The antibody Fv in this study covered a largely helical surface of a GntR family regulatory protein from Pedobacter, where nonpolar side chains lay among charged ones and exposed loop backbone. Every structure and every effect on binding described here was predicted by computer, not measured.

Target sequence: MNNLDNEIESKREPELPIYRKLALSLATDIKAGMYKIGALIPSIGESSKLHGLSIPTIAAAYDLLKKHGIIGLNVSNRYAVKSKNLERFLAEELKMTRQARSQSK

Starting VH and VL sequences: VH: EVQLVESGGGLVQPGGSLRLSCAASGFTFGIRDAHWVRQSPGKGLEWVARIFINLGIPRYADSVKGRFTISADTSKNTAYLQMNSLRAEDTAIYYCSRLDPRLGGGFAYWGQGTLVTVSS VL: DIQMTQSPILLSASVGDRVTITCRASQDVDSYLAWYQQRTNGSPRLLIYSASSLASGVPSRFSGSRSGTDFTLTISSLQPEDEADYYCQQNDDYPHTFGAGTKVEIK

Predicted starting complex, target first:
């Protein structure tokens, strides 16, 4: 299956690009306690295999979380949770989701 | 504490339809993914379908594409497998399963299974 | 599809024996390999993930290793409760495929 099939299948939910949905999903998992501060998250390669998504898509999601201070590279060059802007990030992404749904209706 | 409970299995004729449900409870994080894996004497364990709920991206084994549809209702913490145009080779115990991303993509959580029998 | 070939199909051993089950992938799957235990009338239970990492709550007598495309599950001292079917599974590429299984019996 290709990107066109994904686009057709998701036409009822045109809220956010896939990389933003992935970032939101990971942030939600962090908030729910799946990862503690300092815990490793899956590498970009591992996450690509897990989700069946391209490396650039995973990297974009991780860059978004990194820019918000939610994750960062540790001394072992692995992504780990920092969680400093979690509530703000979640509020902004939920606001963008509601705006996208309202406009697409 | 953590539970996945499948339901909806039964006896059905070839060409028929069934809808399986997988209710999730006891997770400290929201439903993120849902997987269906089936087990039969002839084929053993076979991955069938998965969806990442928050991404809305389903994927299917070639043997079920076009016939099965995976979906979820996050308000009920429940995943579904709609099975249409059933064939004898679809006879199996159907498990729902869930990943824990901390565990290398392994299926960390399994329900008890629900039996689907496709027979005249 | 990546084919996973398990051997032996049936293994009969005594309590205390060292038991080894092998699984060969038809192509490189890196360390994206899991092992499951399934007792009679039970559901699969994750034992090993990422080829060699022990899942939570799994006894330390279980271990996993990788050599290229060959993977091994070892039970260092077989216990009565280890009587079960064992499956490998690759999760490197879709579809995520399983081995045919190994039945472990107590003599």
């Amino acid at each position: 299956m290709n990107n066109l099939d994904n686009e057709i299948e998701s036409k009822r939910e045109p809220e956010l690009p896939i990389y933003r949905k992935l970032a939101l999903s990971l942030a939600t998992d962090i908030k729910a306690g799946m990862y503690k501060i300092g815990a490793l998250i899956p590498s970009i390669g591992e996450s690509s295999k897990l989700h069946g998504l391209s490396i650039p898509t995973i990297a974009a999601a991780y860059d978004l979380l990194k820019k918000h201070g939610i994750i960062g590279l540790n001394v072992s060059n692995r992504y780990a949770v920092k969680s400093k802007n979690l509530e703000r990030f979640l509020a902004e992404e939920l606001k963008m989701t509601r705006q996208a749904r309202s406009q697409s209706k | 504490e953590v539970q996945l409970v499948e339901s909806g299995g039964g006896l059905v004729q070839p060409g028929g339809s069934l809808r399986l449900s997988c209710a999730a409870s006891g997770f400290t994080f929201g439903i993120r993914d849902a997987h269906w894996v089936r087990q039969s004497p002839g084929k053993g364990l076979e991955w069938v379908a998965r969806i990442f709920i928050n991404l809305g991206i389903p994927r299917y084994a070639d043997s079920v594409k076009g016939r099965f549809t995976i979906s979820a209702d996050t308000s009920k913490n429940t995943a579904y497998l709609q099975m249409n145009s059933l064939r004898a080779e679809d006879t199996a115990i159907y498990y729902c399963s869930r990943l824990d991303p901390r565990l290398g993509g392994g299926f960390a959580y399994w329900g008890q299974g629900t039996l689907v029998t496709v027979s005249s | 599809d990546i084919q996973m070939t398990q051997s032996p199909i049936l293994l009969s051993a005594s309590v205390g024996d060292r038991v080894t089950i092998t699984c060969r992938a038809s192509q490189d799957v890196d360390s994206y390999l899991a092992w499951y235990q399934q007792r009679t009338n039970g559901s699969p239970r994750l034992l090993i993930y990422s080829a060699s990492s022990l899942a939570s709550g799994v006894p330390s007598r279980f271990s996993g290793s990788r050599s290229g495309t060959d993977f091994t599950l070892t039970i260092s001292s077989l216990q009565p409760e280890d009587e079960a079917d064992y499956y490998c599974q690759q999760n490197d590429d879709y579809p995520h495929t399983f081995g045919a299984g190994t039945k472990v019996e107590i003599k």

Numbering is sequential along each chain, and antibody residues carry a VH or VL label. At the start, CDR-H2 lay against target K21, L22, S25 and L50 to G52. CDR-H1 and CDR-H3 met around target M34, while VL reached target E46 and K49. Each variant was compared with the parent sequence, the best design up to that point.

## Variant 1: VH L55

VH L55→R in CDR-H2 was predicted to weaken binding sharply, and was dropped. The leucine had nestled against target K21, L22 and H51, whereas the arginine variant could not be placed reliably. A long, positive side chain probably suited this partly greasy patch poorly, especially beside a lysine.

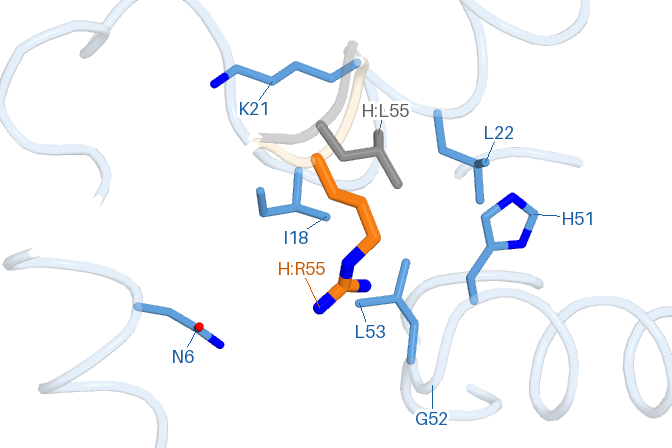
VH L55→R near target K21, L22 and H51, with the variant laid onto the earlier pose (old side chain gray, new orange, target residues blue). Here and below, any dashes link polar atoms that lie close in one sampled model; the description keeps to bonds found in a majority of the models.

## Variant 2: VH P58 and VL Y94

With VH P58→V in CDR-H2 and VL Y94→L in CDR-L3, predicted affinity increased, and both entered the parent sequence. The contacts did not explain why. Neither new residue touched the target consistently, and the tyrosine had only grazed target L50 and G52. The pose moved, and VH R59 lost its hydrogen bond to the target G52 backbone.

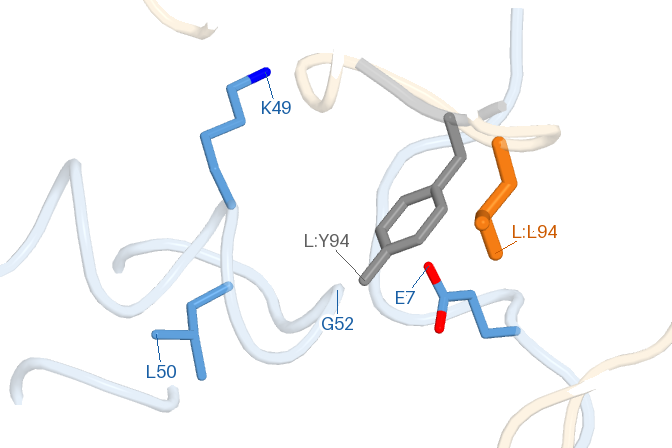
VL Y94→L beside target K49, L50 and G52.

## Variant 3: VH G56

VH G56→S in CDR-H2 left predicted affinity about the same and was not kept. The glycine had brushed target E9 and E13, while the serine hydrogen-bonded to target E15 and K21. Such bonds may do little more than replace those made with water.

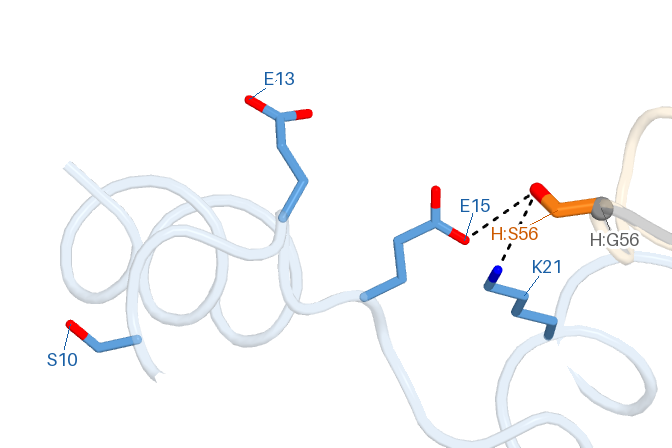
VH G56→S with target E13, E15 and K21.

## Variant 4: VH R32 and VL D92

VH R32→H in CDR-H1 and VL D92→E in CDR-L3 came out behind in the prediction and were discarded. The glutamate preserved the packing and salt bridge with target K49. The shorter, mostly neutral histidine made a hydrogen bond to target D29 in place of arginine's salt bridge. That lost charge pair was the likelier cause, though it was not isolated.

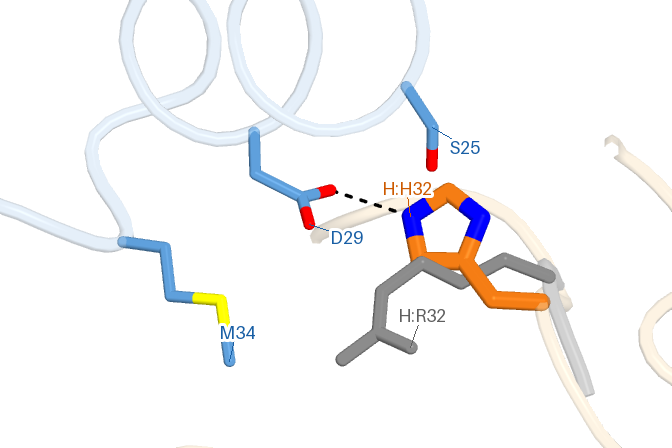
VH R32→H with target S25, D29 and M34.

## Variant 5: VH F52

Predicted affinity decreased with VH F52→H in CDR-H2, so phenylalanine stayed. Its ring had rested on target L50 and H51. Histidine kept the H51 contact and added a hydrogen bond to that residue's backbone, but both it and VH L99 lost their packing against target L50. Nonpolar cover apparently mattered more here than the added bond.

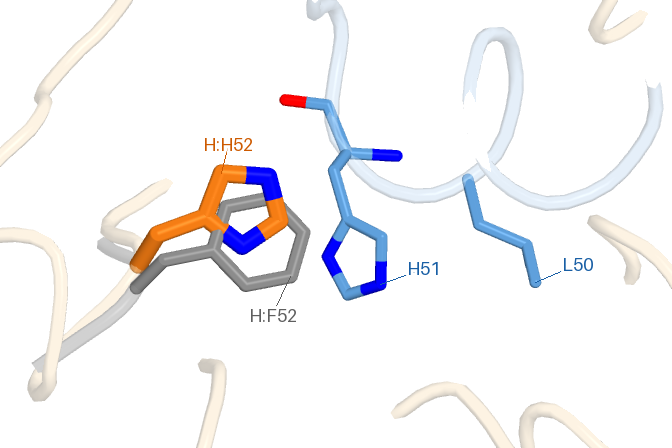
VH F52→H against target L50 and H51.

## Variant 6: VL Y32

VL Y32→S in CDR-L1 made little difference to predicted binding and was not adopted. The tyrosine had lain against target E46 and K49, whereas serine hydrogen-bonded to K49. As the pose adjusted, VL D30 gained a salt bridge to the same lysine, perhaps making up for the missing ring.

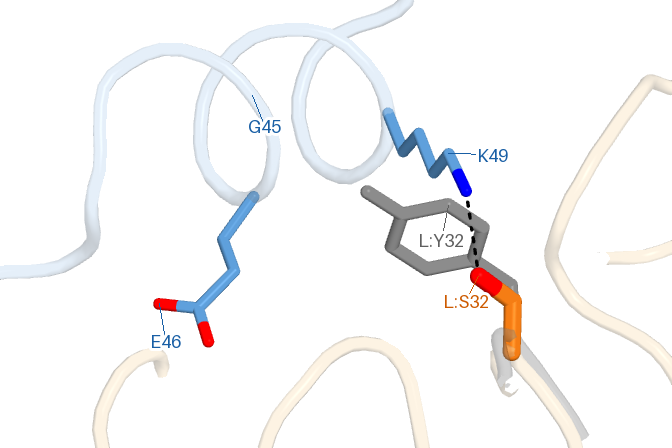
VL Y32→S near target G45, E46 and K49.

## Variant 7: VH L55

VH L55→F came out far behind in the prediction, and leucine was retained. The ring kept leucine's contacts with target K21, L22 and H51 and also reached I18 and L53. However, the pose changed, and VH R102 lost its hydrogen bond to the target M34 backbone. Together with the arginine result, this suggested a site with little room for anything larger than leucine.

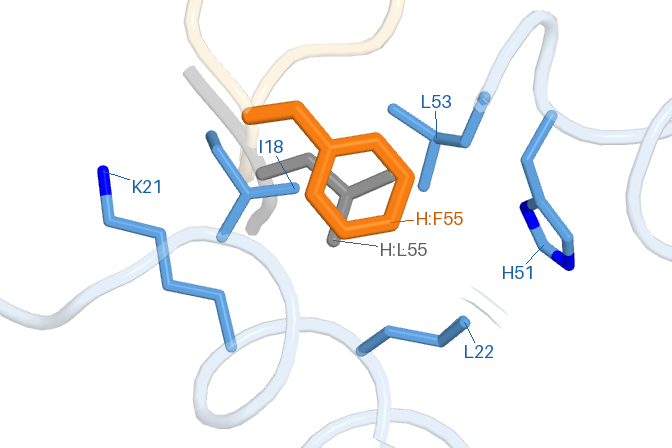
VH L55→F among target I18, K21, L22, H51 and L53.

## Variant 8: VH R50

VH R50→Q in CDR-H2 was predicted to strengthen binding and joined the parent sequence. The arginine had by now only skimmed target L50, H51 and G52, and glutamine made no lasting contact. In the altered pose, however, VH R59 hydrogen-bonded to the backbone of target H51 and G52 and pressed against G52. Removing a bulky positive neighbor may have let it settle there.

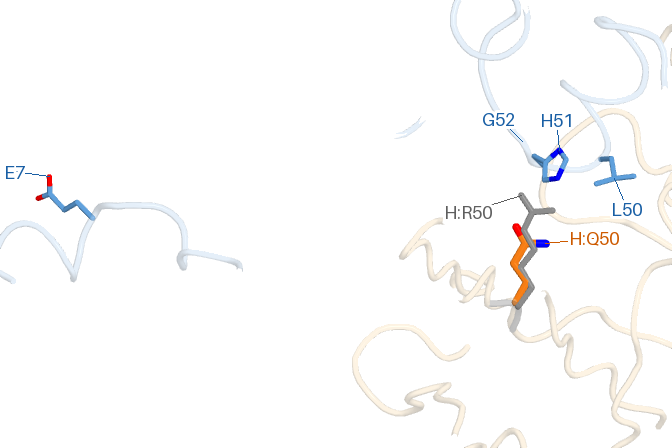
VH R50→Q near target L50, H51 and G52.

## Variant 9: VL Y32 and D92

VL Y32→F with VL D92→N came out level in the prediction, leaving the parent sequence unchanged. Phenylalanine covered target E46 and K49 as tyrosine had. Asparagine gave up the salt bridge to target K49 but lay against it and kept the hydrogen bond from its own backbone. Elsewhere, VH R32 gained packing on target D29. Neither the hydroxyl nor the charge seemed essential.

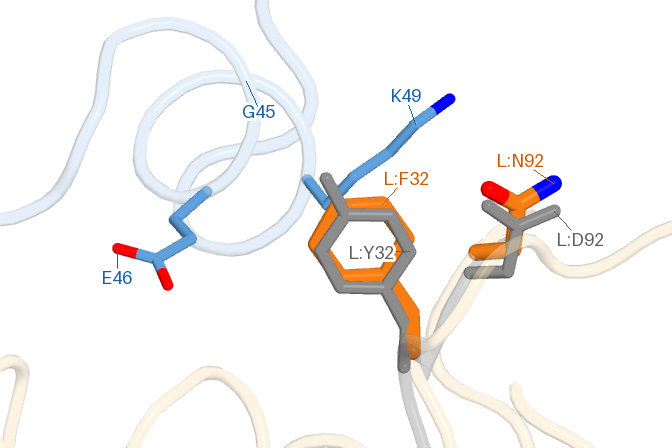
VL Y32→F and VL D92→N around target E46 and K49.

## Variant 10: VH N54

Predicted affinity held about steady with VH N54→E in CDR-H2, and the substitution was set aside. Both side chains made only glancing contact with target K21 and S25, so the added negative charge found no firm partner.

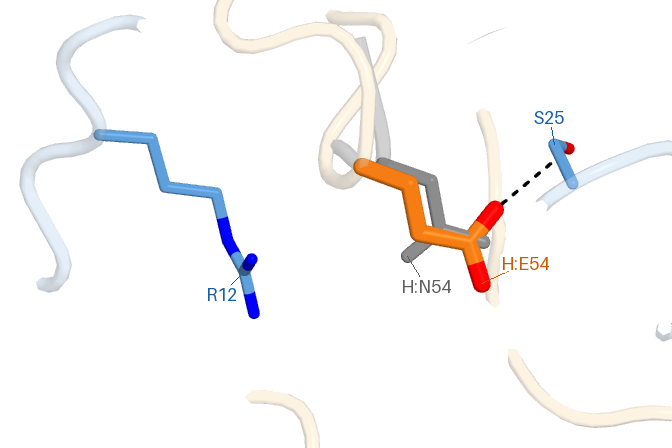
VH N54→E near target R12 and S25, with the old binder laid onto the new pose.

## Variant 11: VH R59 and R102

Combining VH R59→H in CDR-H2 with VH R102→K in CDR-H3 greatly decreased predicted affinity, and neither was kept. Lysine reproduced arginine's hydrogen bond to the target M34 backbone and its packing on M34 and Y35. Histidine lost the bonds to the target H51 and G52 backbone and scarcely reached H51. This pointed to VH position 59, although the substitutions were not tested separately.

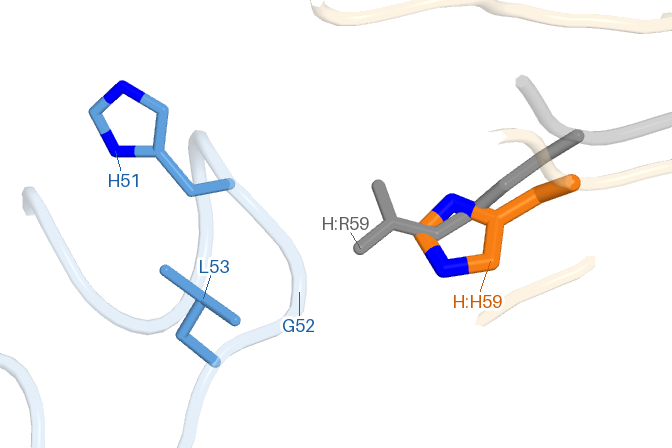
VH R59→H beside target H51, G52 and L53.

## Variant 12: VH F29, L99 and G105

VH F29→L in CDR-H1, together with VH L99→F and VH G105→Y in CDR-H3, was predicted to weaken binding and went no further. The new leucine still touched target M34 and added D29, and the new phenylalanine still met target L50. Tyrosine just brushed L50, where glycine had made no stable contact. These contacts offered no clear explanation.

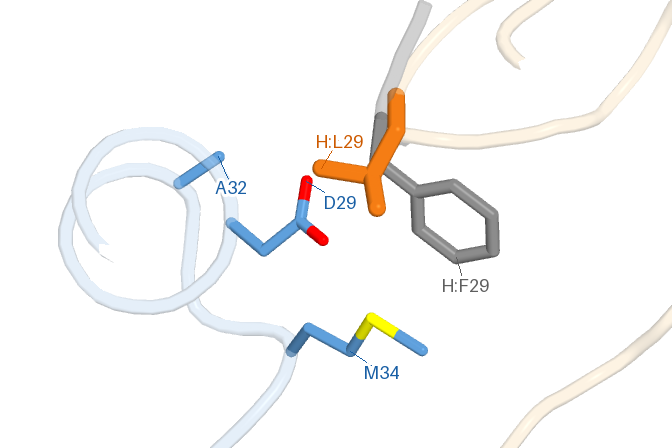
VH F29→L with target D29, A32 and M34.

## Variant 13: VH R32 and N54, VL L94

VH R32→K, VH N54→E and VL L94→Y came out ahead in the prediction, and all were carried forward. Lysine kept the salt bridge to target D29, packed against it, and added hydrogen bonds to target T28 and the S25 backbone. Glutamate turned a faint contact with target S25 into packing and a hydrogen bond. The restored tyrosine met target L4 and G52, where leucine had lacked a regular partner. Since VH N54→E alone had changed little, the gain probably came from the other substitutions or the combination.

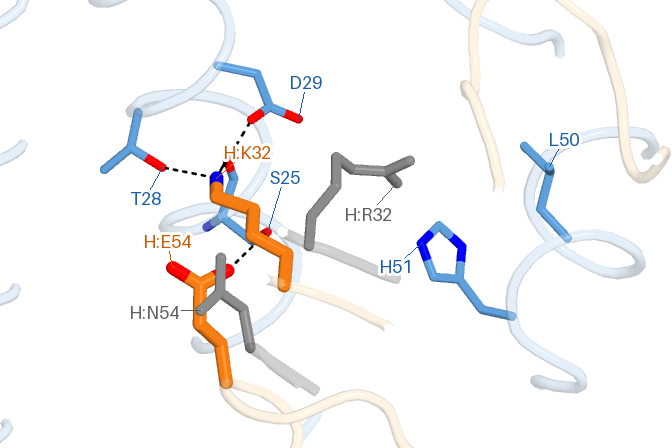
VH R32→K and VH N54→E with target S25, T28 and D29.

## Variant 14: VL D92

VL D92→A had no clear effect on predicted affinity, and aspartate stayed. The salt bridge to target K49 disappeared, but the hydrogen bond from the antibody backbone survived. The pose also moved, separating VH I57 from target I8 and VL Y94 from target L4. As with asparagine, the charge appeared dispensable.

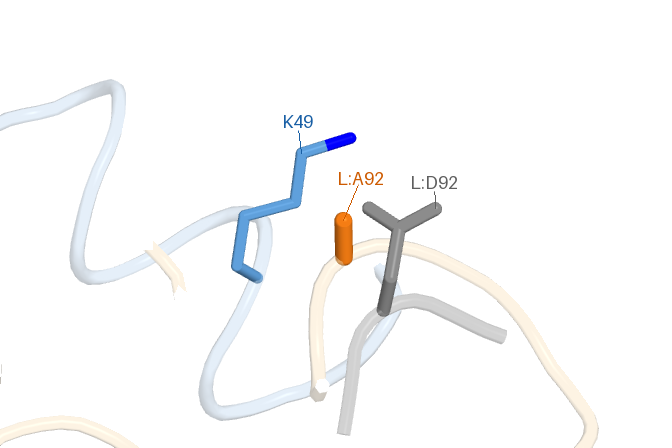
VL D92→A beside target K49.

## Variant 15: VH K32 and VL Y32

VH K32→Q and VL Y32→W were predicted to weaken binding greatly and were rejected. Glutamine hydrogen-bonded to target S25 and D29 but lost the salt bridge and the bond to T28. Tryptophan spread beyond target K49 to E46 and L50.

In the shifted pose, VH D33 bonded to target H51, VH R102 bonded to the target M34 backbone, and VH F52 reached target L22. Meanwhile, VH L55, VH I57 and VL Y94 lost their packing on target H51, I8 and L4, respectively. The missing charge, the bulkier ring or both could have been responsible.

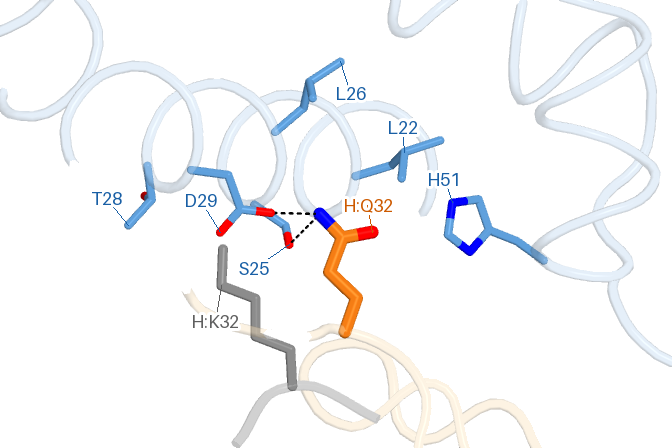
VH K32→Q near target S25, T28 and D29.

## The resulting design

Variant 13 was the best overall, with a confidently modelled interface and much higher predicted affinity than the start. It carried VH R32→K, R50→Q, N54→E and P58→V, while VL had returned to its original sequence.

Final sequences: VH: EVQLVESGGGLVQPGGSLRLSCAASGFTFGIKDAHWVRQSPGKGLEWVAQIFIELGIVRYADSVKGRFTISADTSKNTAYLQMNSLRAEDTAIYYCSRLDPRLGGGFAYWGQGTLVTVSS VL: DIQMTQSPILLSASVGDRVTITCRASQDVDSYLAWYQQRTNGSPRLLIYSASSLASGVPSRFSGSRSGTDFTLTISSLQPEDEADYYCQQNDDYPHTFGAGTKVEIK

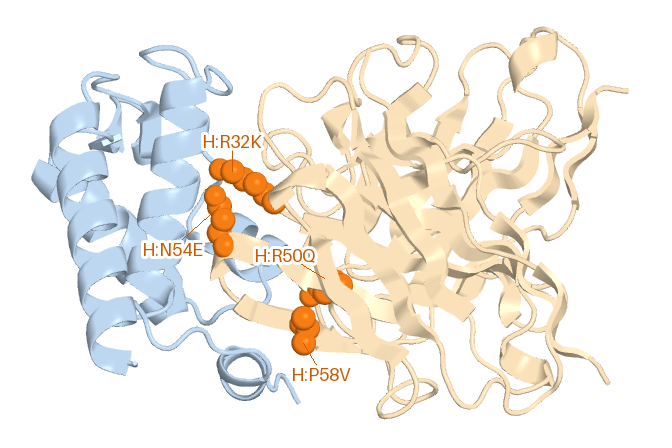
The final complex, with the target pale blue, the binder pale orange and side chains differing from the start as orange spheres.

## What the target wanted

The predictions favored closely fitting nonpolar side chains around target L22 and H51: leucine at VH 55 and phenylalanine at VH 52. They also favored a long positive residue at VH 32 facing target D29, and arginine at VH 59 reaching the target H51 and G52 backbone, with glutamine rather than arginine nearby at VH 50. VH F29, P101 and R102 covered the target M34 region and VH L99 covered target L50, though their separate contributions remained unknown.

The edge around target K49 was more forgiving, accepting serine or phenylalanine at VL 32 and neutral residues at VL 92. The predictions argued against arginine or phenylalanine at VH 55 and histidine at VH 52. Less certainly, because other substitutions came with them, they also argued against removing the positive charge at VH 32 or shortening VH R59. Extra contacts alone did not assure higher predicted affinity, particularly when existing ones were lost.